User: The target is a histidine kinase from Oscillatoriales, possibly a single domain of it: MALILIVDDALISRTVIRKILKANAHQTVEATNGTEALEMIHLHQPDCILLDLLIPDPNGLEILKILQKQKSTIPVIVITADTQETARQKCLNFGAKAILYKPPKPEKLTTLIDQNILEKKETIL

The starting design is a 72-residue minibinder: SAAERLVRRLPREFREYMAEFREQVRALAGRFDTPEGRAEFEEYRQFVLDIIFEEFREPIEEYLREHGLLNQ

The predicted pose of the binder on its target:
């Protein structure tokens, strides 16, 4: 069980992701724009961030840059509709742990989240 | 009302979400209108519909009641 921040401005997308995560015993908090996302990260210190790139400013790439500059250790999984390789490379260069293409399949999403949360806890020991 | 505003935006947002998924099936599968792609789309569409009606049942029922379509 972990606290997951969902950053996405689309109501249905957030709802689907929230439902998938709660069915897998995770708790969620949500943000609909970049400013709200940064506030929620600061306030809640989530165990993982699911980040849509195409959100109101600061956009998802700017959030990645901010977290990298702050040396955040929270794993970020990007969920995007942009299939271009240049977008993928930018996300990885700015520290994203993985990229899933929208809409995410439930099994792939939950597996990836659980793997990244487990690896973080093992490293802390 | 808050319920009315929420319920009125659901059809558009559902259409936009499913259009995005249709495009992803097309782009990732490399084919259009295959039997496998159509089956995957329909399965996911029903999955999303079930979530919407489960998650938003209360505002949907309130909207229907406000408009005389639900008496109980």
């Amino acid at each position: 069980m972990a606290l997951i921040l969902i950053v996405d401005d689309a109501l249905i997308s957030r709802t689907v992701i929230r439902k998938i995560l709660k069915a897998n015993a995770h708790q969620t908090v949500e943000a609909t724009n970049g400013t709200e996302a940064l506030e929620m990260i600061h306030l809640h210190q989530p165990d993982c961030i699911l980040l849509d790139l195409l959100i109101p400013d600061p956009n998802g790439l700017e959030i990645l840059k901010i977290l990298q500059k702050q040396k955040s250790t929270i794993p970020v999984i990007v969920i995007t509709a942009d299939t271009q390789e240049t977008a993928r490379q930018k996300c990885l260069n700015f520290g994203a742990k993985a990229i899933l293409y929208k809409p995410p399949k439930p099994e792939k999403l939950t597996t990836l989240i659980d793997q990244n949360i487990l690896e973080k806890k093992e490293t802390i020991l | 009302s808050a319920a009315e505003r929420l319920v009125r935006r659901l059809p558009r947002e559902f259409r936009e979400y499913m259009a995005e998924f249709r495009e992803q099936v097309r782009a990732l599968a490399g084919r259009f209108d295959t039997p496998e792609g159509r089956a995957e789309f329909e399965e996911y569409r029903q999955f999303v519909l079930d979530i919407i009606f489960e998650e938003f049942r209360e505002p949907i029922e309130e909207y229907l009641r406000e408009h005389g379509l639900l008496n109980q």

Where do they meet?

Reply: Two binder helices cover the target helix running from Leu11 to Ile20 and the neighboring loop around Pro103. The site is largely hydrophobic, edged by the target's positively charged Arg18, Lys19 and Lys105. All structures and effects on binding here are computed, not measured.

User: Does the L6I, Q24M mutant improve on the starting design?

Reply: No, predicted binding declines. In the binder's first helix, Gln24 hydrogen bonds to the backbone of target Tyr101 and Lys102, while Leu6 only grazes target Leu11. Neither replacement holds a contact. The binder shifts, and its Tyr17 and Phe21 leave target Pro103, perhaps because a polar anchor is gone.

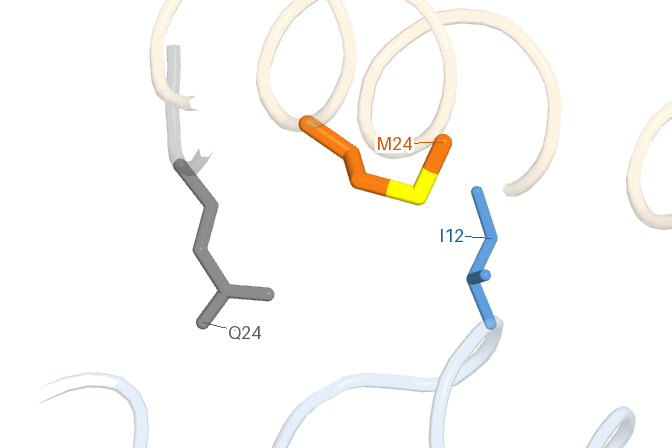
Q24M near target Ile12, with the old binder laid onto the new pose, the old side chain gray, the new orange and the target blue. The close-ups each come from a single predicted structure, whose polar contacts are dashed; some don't hold up in repeat predictions, and the text doesn't count them.

User: Could E13V with I52F boost affinity?

Reply: No, it is expected to reduce it sharply. Binder Glu13 and Ile52, one on each helix, originally rest against target Leu11 and Ile12 respectively. The mutant has no reliable placement, so neither mutation can be singled out.

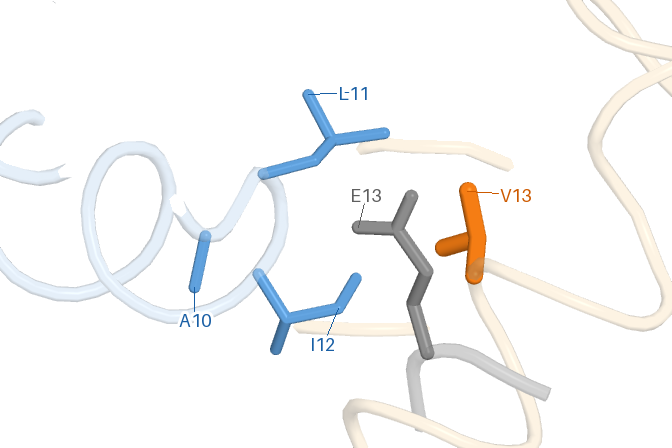
E13V overlaid on the earlier pose, beside target Ala10, Leu11 and Ile12.

User: Is Y44W with I51Q an improvement or a regression?

Reply: A large predicted regression, with no dependable pose. In the second helix, binder Tyr44 normally meets target Pro103, and Ile51 lies against target Val16 and Lys19. A bulkier ring may crowd the proline, or polar glutamine may suit the valine poorly.

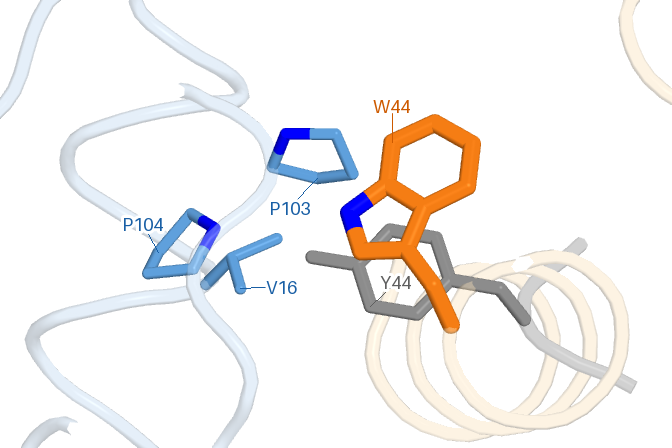
Y44W with target Val16, Pro103 and Pro104.

User: Is binding diminished by Y44Q with E54L?

Reply: Yes, greatly, in the prediction. The binder gives up its Tyr44 ring against target Pro103 and its Glu54 salt bridge to target Lys19. Where the replacements would sit is uncertain.

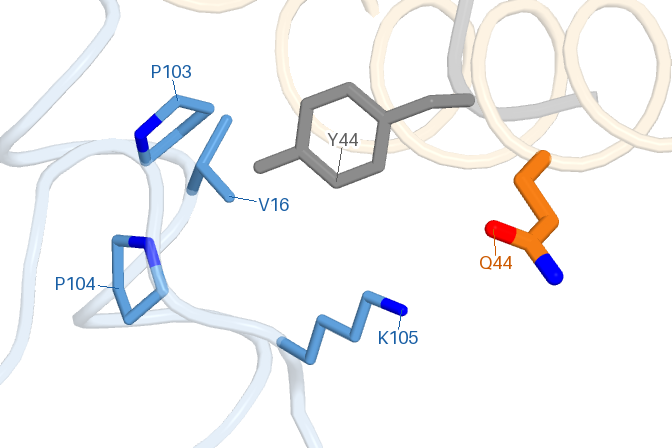
Y44Q overlaid on the earlier pose, near target Val16 and Pro103 to Lys105.

User: Claim: the E13M, E20D, Y44F, E54K mutant binds better. Agree or disagree?

Reply: Disagree; it is predicted to bind far worse and finds no clear pose. The original side chains touch target Leu11, Ala81, Pro103 and Lys19, respectively. Binder Lys54 might repel target Lys19, although the other mutations could matter as much.

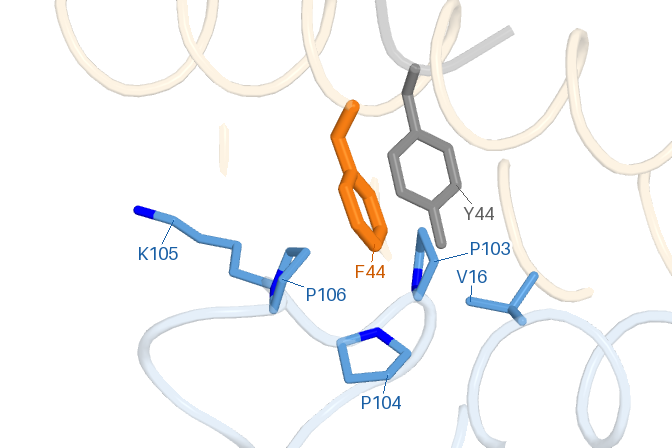
Y44F with target Val16 and Pro103 to Pro106.

User: Does L6M with V48A improve binding?

Reply: No, computed binding falls steeply, leaving the pose unresolved. Binder Leu6 is peripheral, whereas Val48 in the second helix sits against target Val16. Alanine plausibly leaves a gap in that hydrophobic contact.

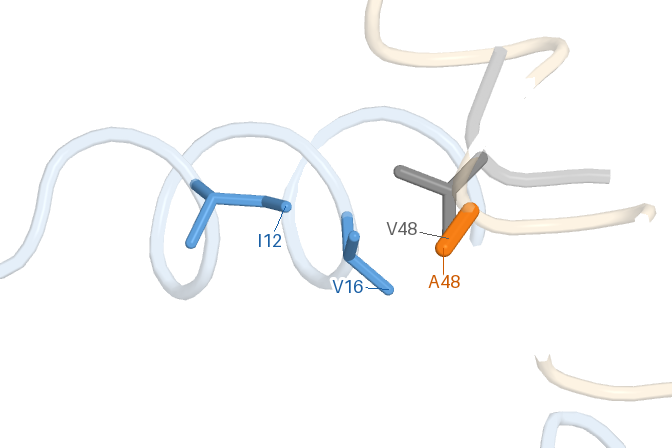
V48A with target Ile12 and Val16.

User: Could R9Y with Y17F strengthen binding?

Reply: No, it is predicted to weaken it greatly. In the first helix, binder Arg9 leans on target Leu11, and Tyr17 spans target Ile12, Ser13, Val16 and Pro103. The mutations remove a charge and the hydroxyl at position 17, but without a trustworthy pose the cause stays open.

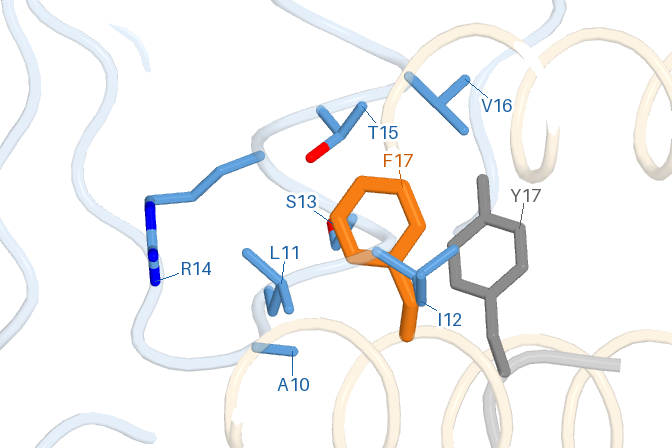
Y17F overlaid on the earlier pose, along target Ala10 to Val16.

User: Is E13Q with Y17W a step forward or back?

Reply: A long step back, as modelled. Binder position 13 loses its charge beside target Leu11, and tryptophan may be too large for the space between target Ile12 and Pro103. No convincing pose emerges to check that.

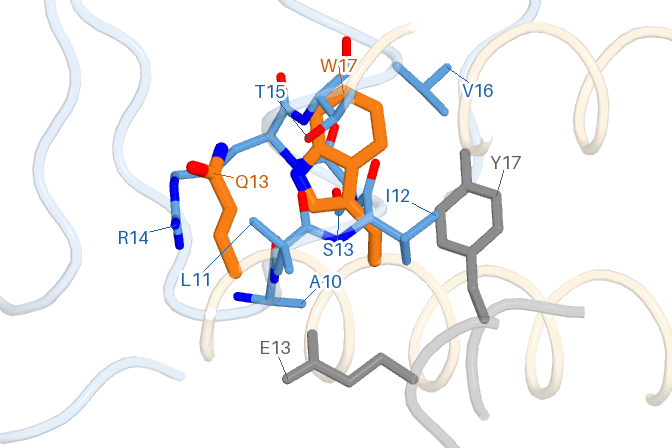
Y17W and E13Q overlaid on the earlier pose, along target Ala10 to Val16.

User: Is binding diminished in the Y17H, F21Y mutant?

Reply: No, predicted binding is enhanced, making this the best design so far. Binder His17 keeps target Ile12, Ser13 and Pro103 but loses Val16, and Tyr21 meets target Pro103 as phenylalanine does. Binder Gln24 trades packing against target Lys102 for a hydrogen bond to the Pro103 backbone, which may explain the gain.

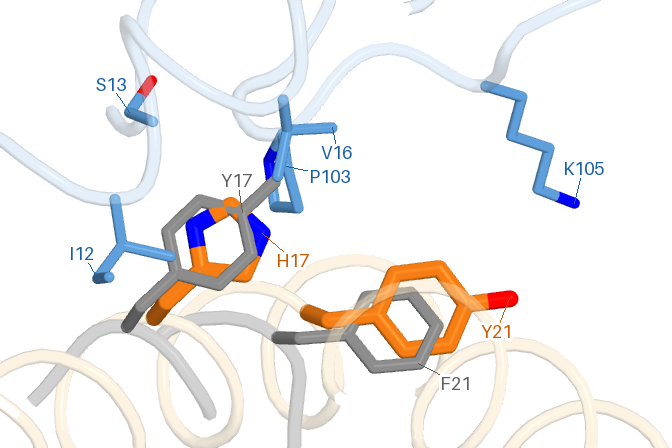
Y17H and F21Y with target Ile12, Ser13, Val16 and Pro103.

User: Claim: adding Y21F and L28E beats that design. Agree or disagree?

Reply: Agree, it is computed to bind better, and both mutations carry forward. In the first helix, binder Leu28 touches target Tyr101; Glu28 instead forms salt bridges with target Lys105 and Lys108, a plausible benefit of matching charges. The restored binder Phe21 contacts target Pro103 and Lys105, while binder Leu10 and Glu13 pick up target Ile12.

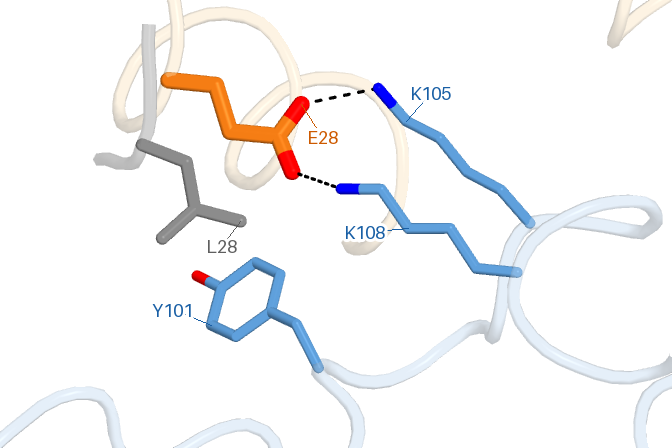
L28E with target Tyr101, Lys105 and Lys108.

User: Does H17Y with F32R improve on the best design so far?

Reply: No, predicted binding is on a par, so neither is kept. Binder Tyr17 regains target Val16, and binder loop position 32 has no lasting contact either way. Binder Tyr44 gains a hydrogen bond to the target Pro104 backbone while Glu13 loses those to target Leu11 and Ile12, possibly an even trade.

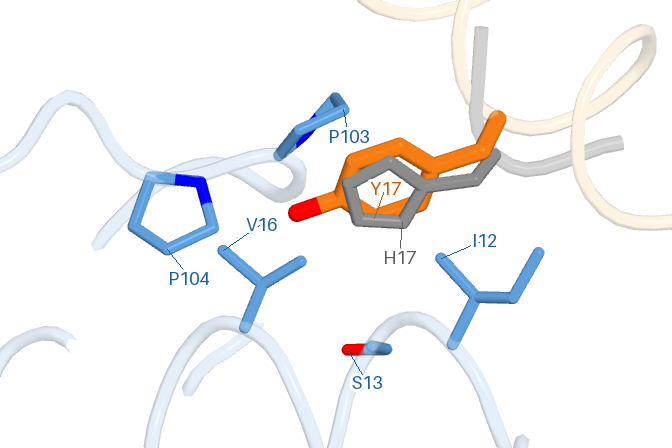
H17Y with target Ile12, Ser13, Val16 and Pro103.

User: Could H17Y, E23R, V25L and F53R together boost binding?

Reply: No, they are expected to reduce it. Binder Tyr17 again reaches target Val16, but the other new residues make no stable contact. Binder Glu28 loses its bridge to target Lys108, and binder Arg31 approaches target Lys105. Added positive charge may be unwelcome near these lysines.

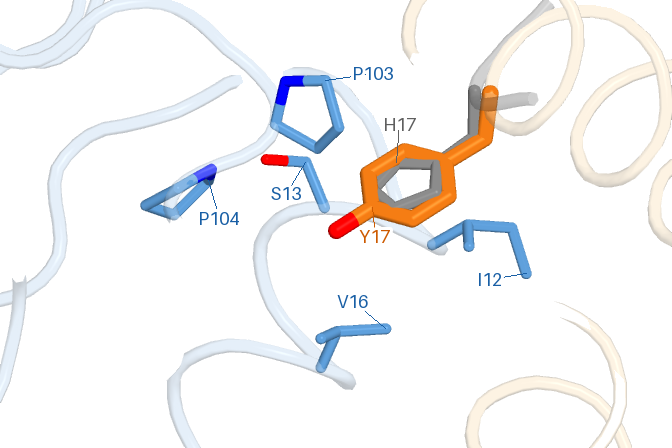
H17Y among target Ile12, Val16, Pro103 and Pro104.

User: Is the P11V, H17Y, E20Q, F32R mutant an improvement or a regression?

Reply: A predicted improvement, and it becomes the best design so far. Binder position 20 moves from target Lys102 to Pro103, Tyr17 regains target Val16, and Tyr44 bonds to the target Pro104 backbone. Binder positions 11 and 32 stay off the interface. Since H17Y with F32R is level, the gain probably involves E20Q or P11V, the latter perhaps by altering the first helix's backbone.

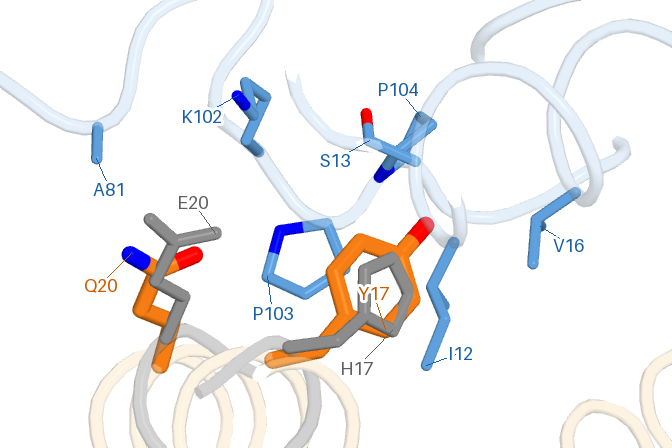
H17Y and E20Q with target Ile12, Val16, Lys102 and Pro103.

User: Is binding diminished by E28L with F56Y?

Reply: Yes, the prediction is weaker. In the second helix, binder Tyr56 keeps target Leu11 and adds a hydrogen bond to target Thr15. Binder Leu28, however, forfeits the salt bridges to target Lys105 and Lys108, which seems the greater effect.

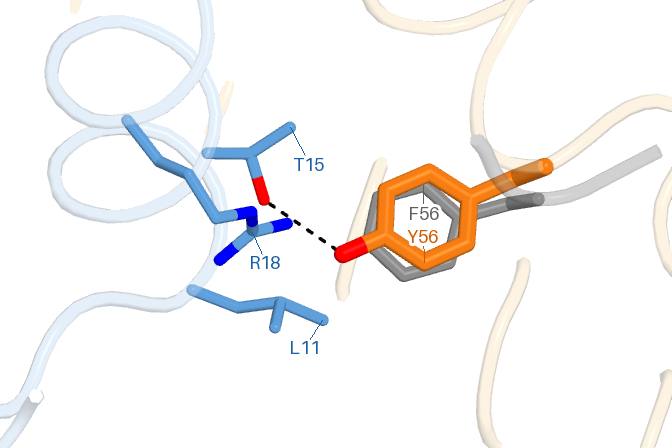
F56Y with target Leu11, Thr15 and Arg18.

User: Claim: F47M with E54Q outperforms the best design so far. Agree or disagree?

Reply: Disagree; modelled binding is about equal, and neither is adopted. Binder Met47 keeps target Pro106 but loses Ile20, and Gln54 only brushes target Lys19, giving up the salt bridge. Those contacts appear dispensable here, though new packing of binder Tyr44 against target Pro104 may compensate.

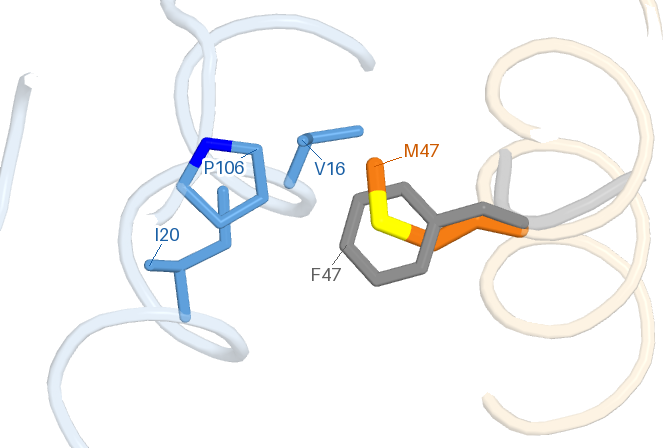
F47M with target Val16, Ile20 and Pro106.

User: Does the V11G, Q20E, E28L, F56L mutant bind better?

Reply: No, predicted binding drops heavily, with no credible pose. The binder loses its Glu28 salt bridges, and its side chains facing target Pro103 and Leu11 change at positions 20 and 56. Glycine may also loosen the first helix.

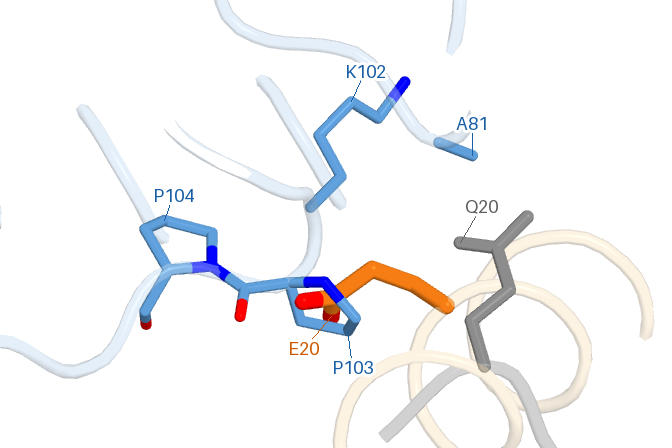
Q20E overlaid on the earlier pose, near target Ala81, Lys102 and Pro103.

User: Could Q24D with F47Y raise affinity?

Reply: No, it is expected to lower it considerably. The shorter binder Asp24 loses glutamine's hydrogen bond to the target Pro103 backbone; a carboxylate cannot donate to that carbonyl. Binder Tyr47 keeps target Pro106 but loses Ile20, and Phe21 slips off target Lys105. Either mutation could be responsible.

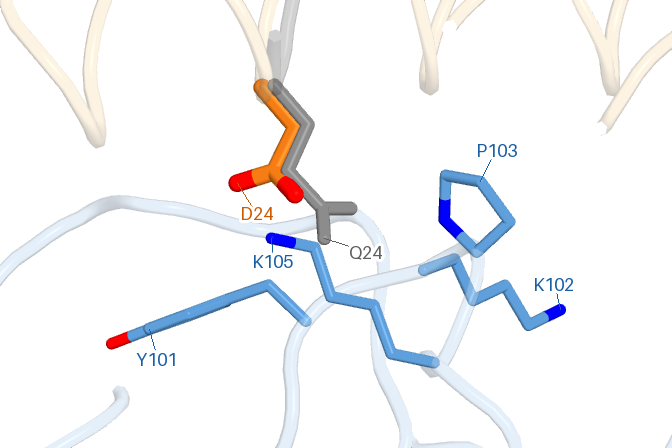
Q24D with target Tyr101, Lys102, Pro103 and Lys105.

User: Which design is best overall?

Reply: The one carrying P11V, E20Q, L28E and F32R relative to the start, with binder Tyr17 and Phe21 restored. It has a confidently modelled interface and is predicted to bind far better than the starting design.

Its sequence is: SAAERLVRRLVREFREYMAQFREQVRAEAGRRDTPEGRAEFEEYRQFVLDIIFEEFREPIEEYLREHGLLNQ

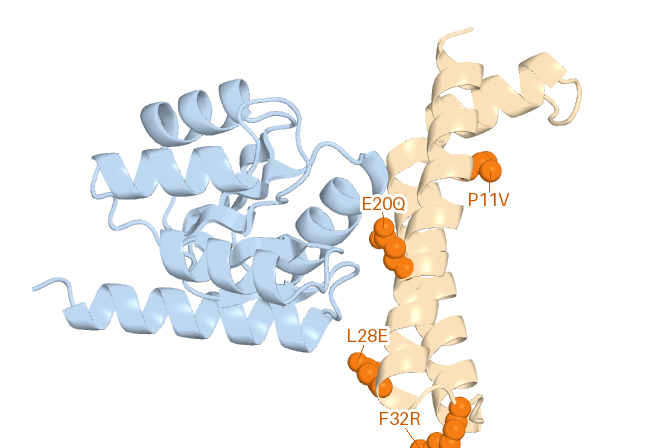
The final complex, with the target pale blue, the binder pale orange and side chains that differ from the start as orange spheres.

User: What does this target want from a binder?

Reply: The predictions favor a hydrophobic center, with rings at binder positions 17, 21 and 44 around target Pro103. Tyrosine or histidine serves at 17, and phenylalanine or tyrosine at 21. Nonpolar binder Phe47, Val48, Ile51, Ile52 and Phe56 cover the target helix.

Around that center, they favor binder Gln24 bonding to the target loop's backbone, possibly a neutral Gln20, and acids facing the positive rim. Binder Glu28, opposite target Lys105 and Lys108, has the most support. Binder Glu40 and Glu55 also form salt bridges but are untested, while Glu54 looks more negotiable.

They disfavor mutants that replace binder Gln24 or Tyr44, shrink Val48, put phenylalanine or tryptophan at 17, or add positive charge near the target's lysines. Every mutant combines several mutations, so each of these single-position preferences remains an inference.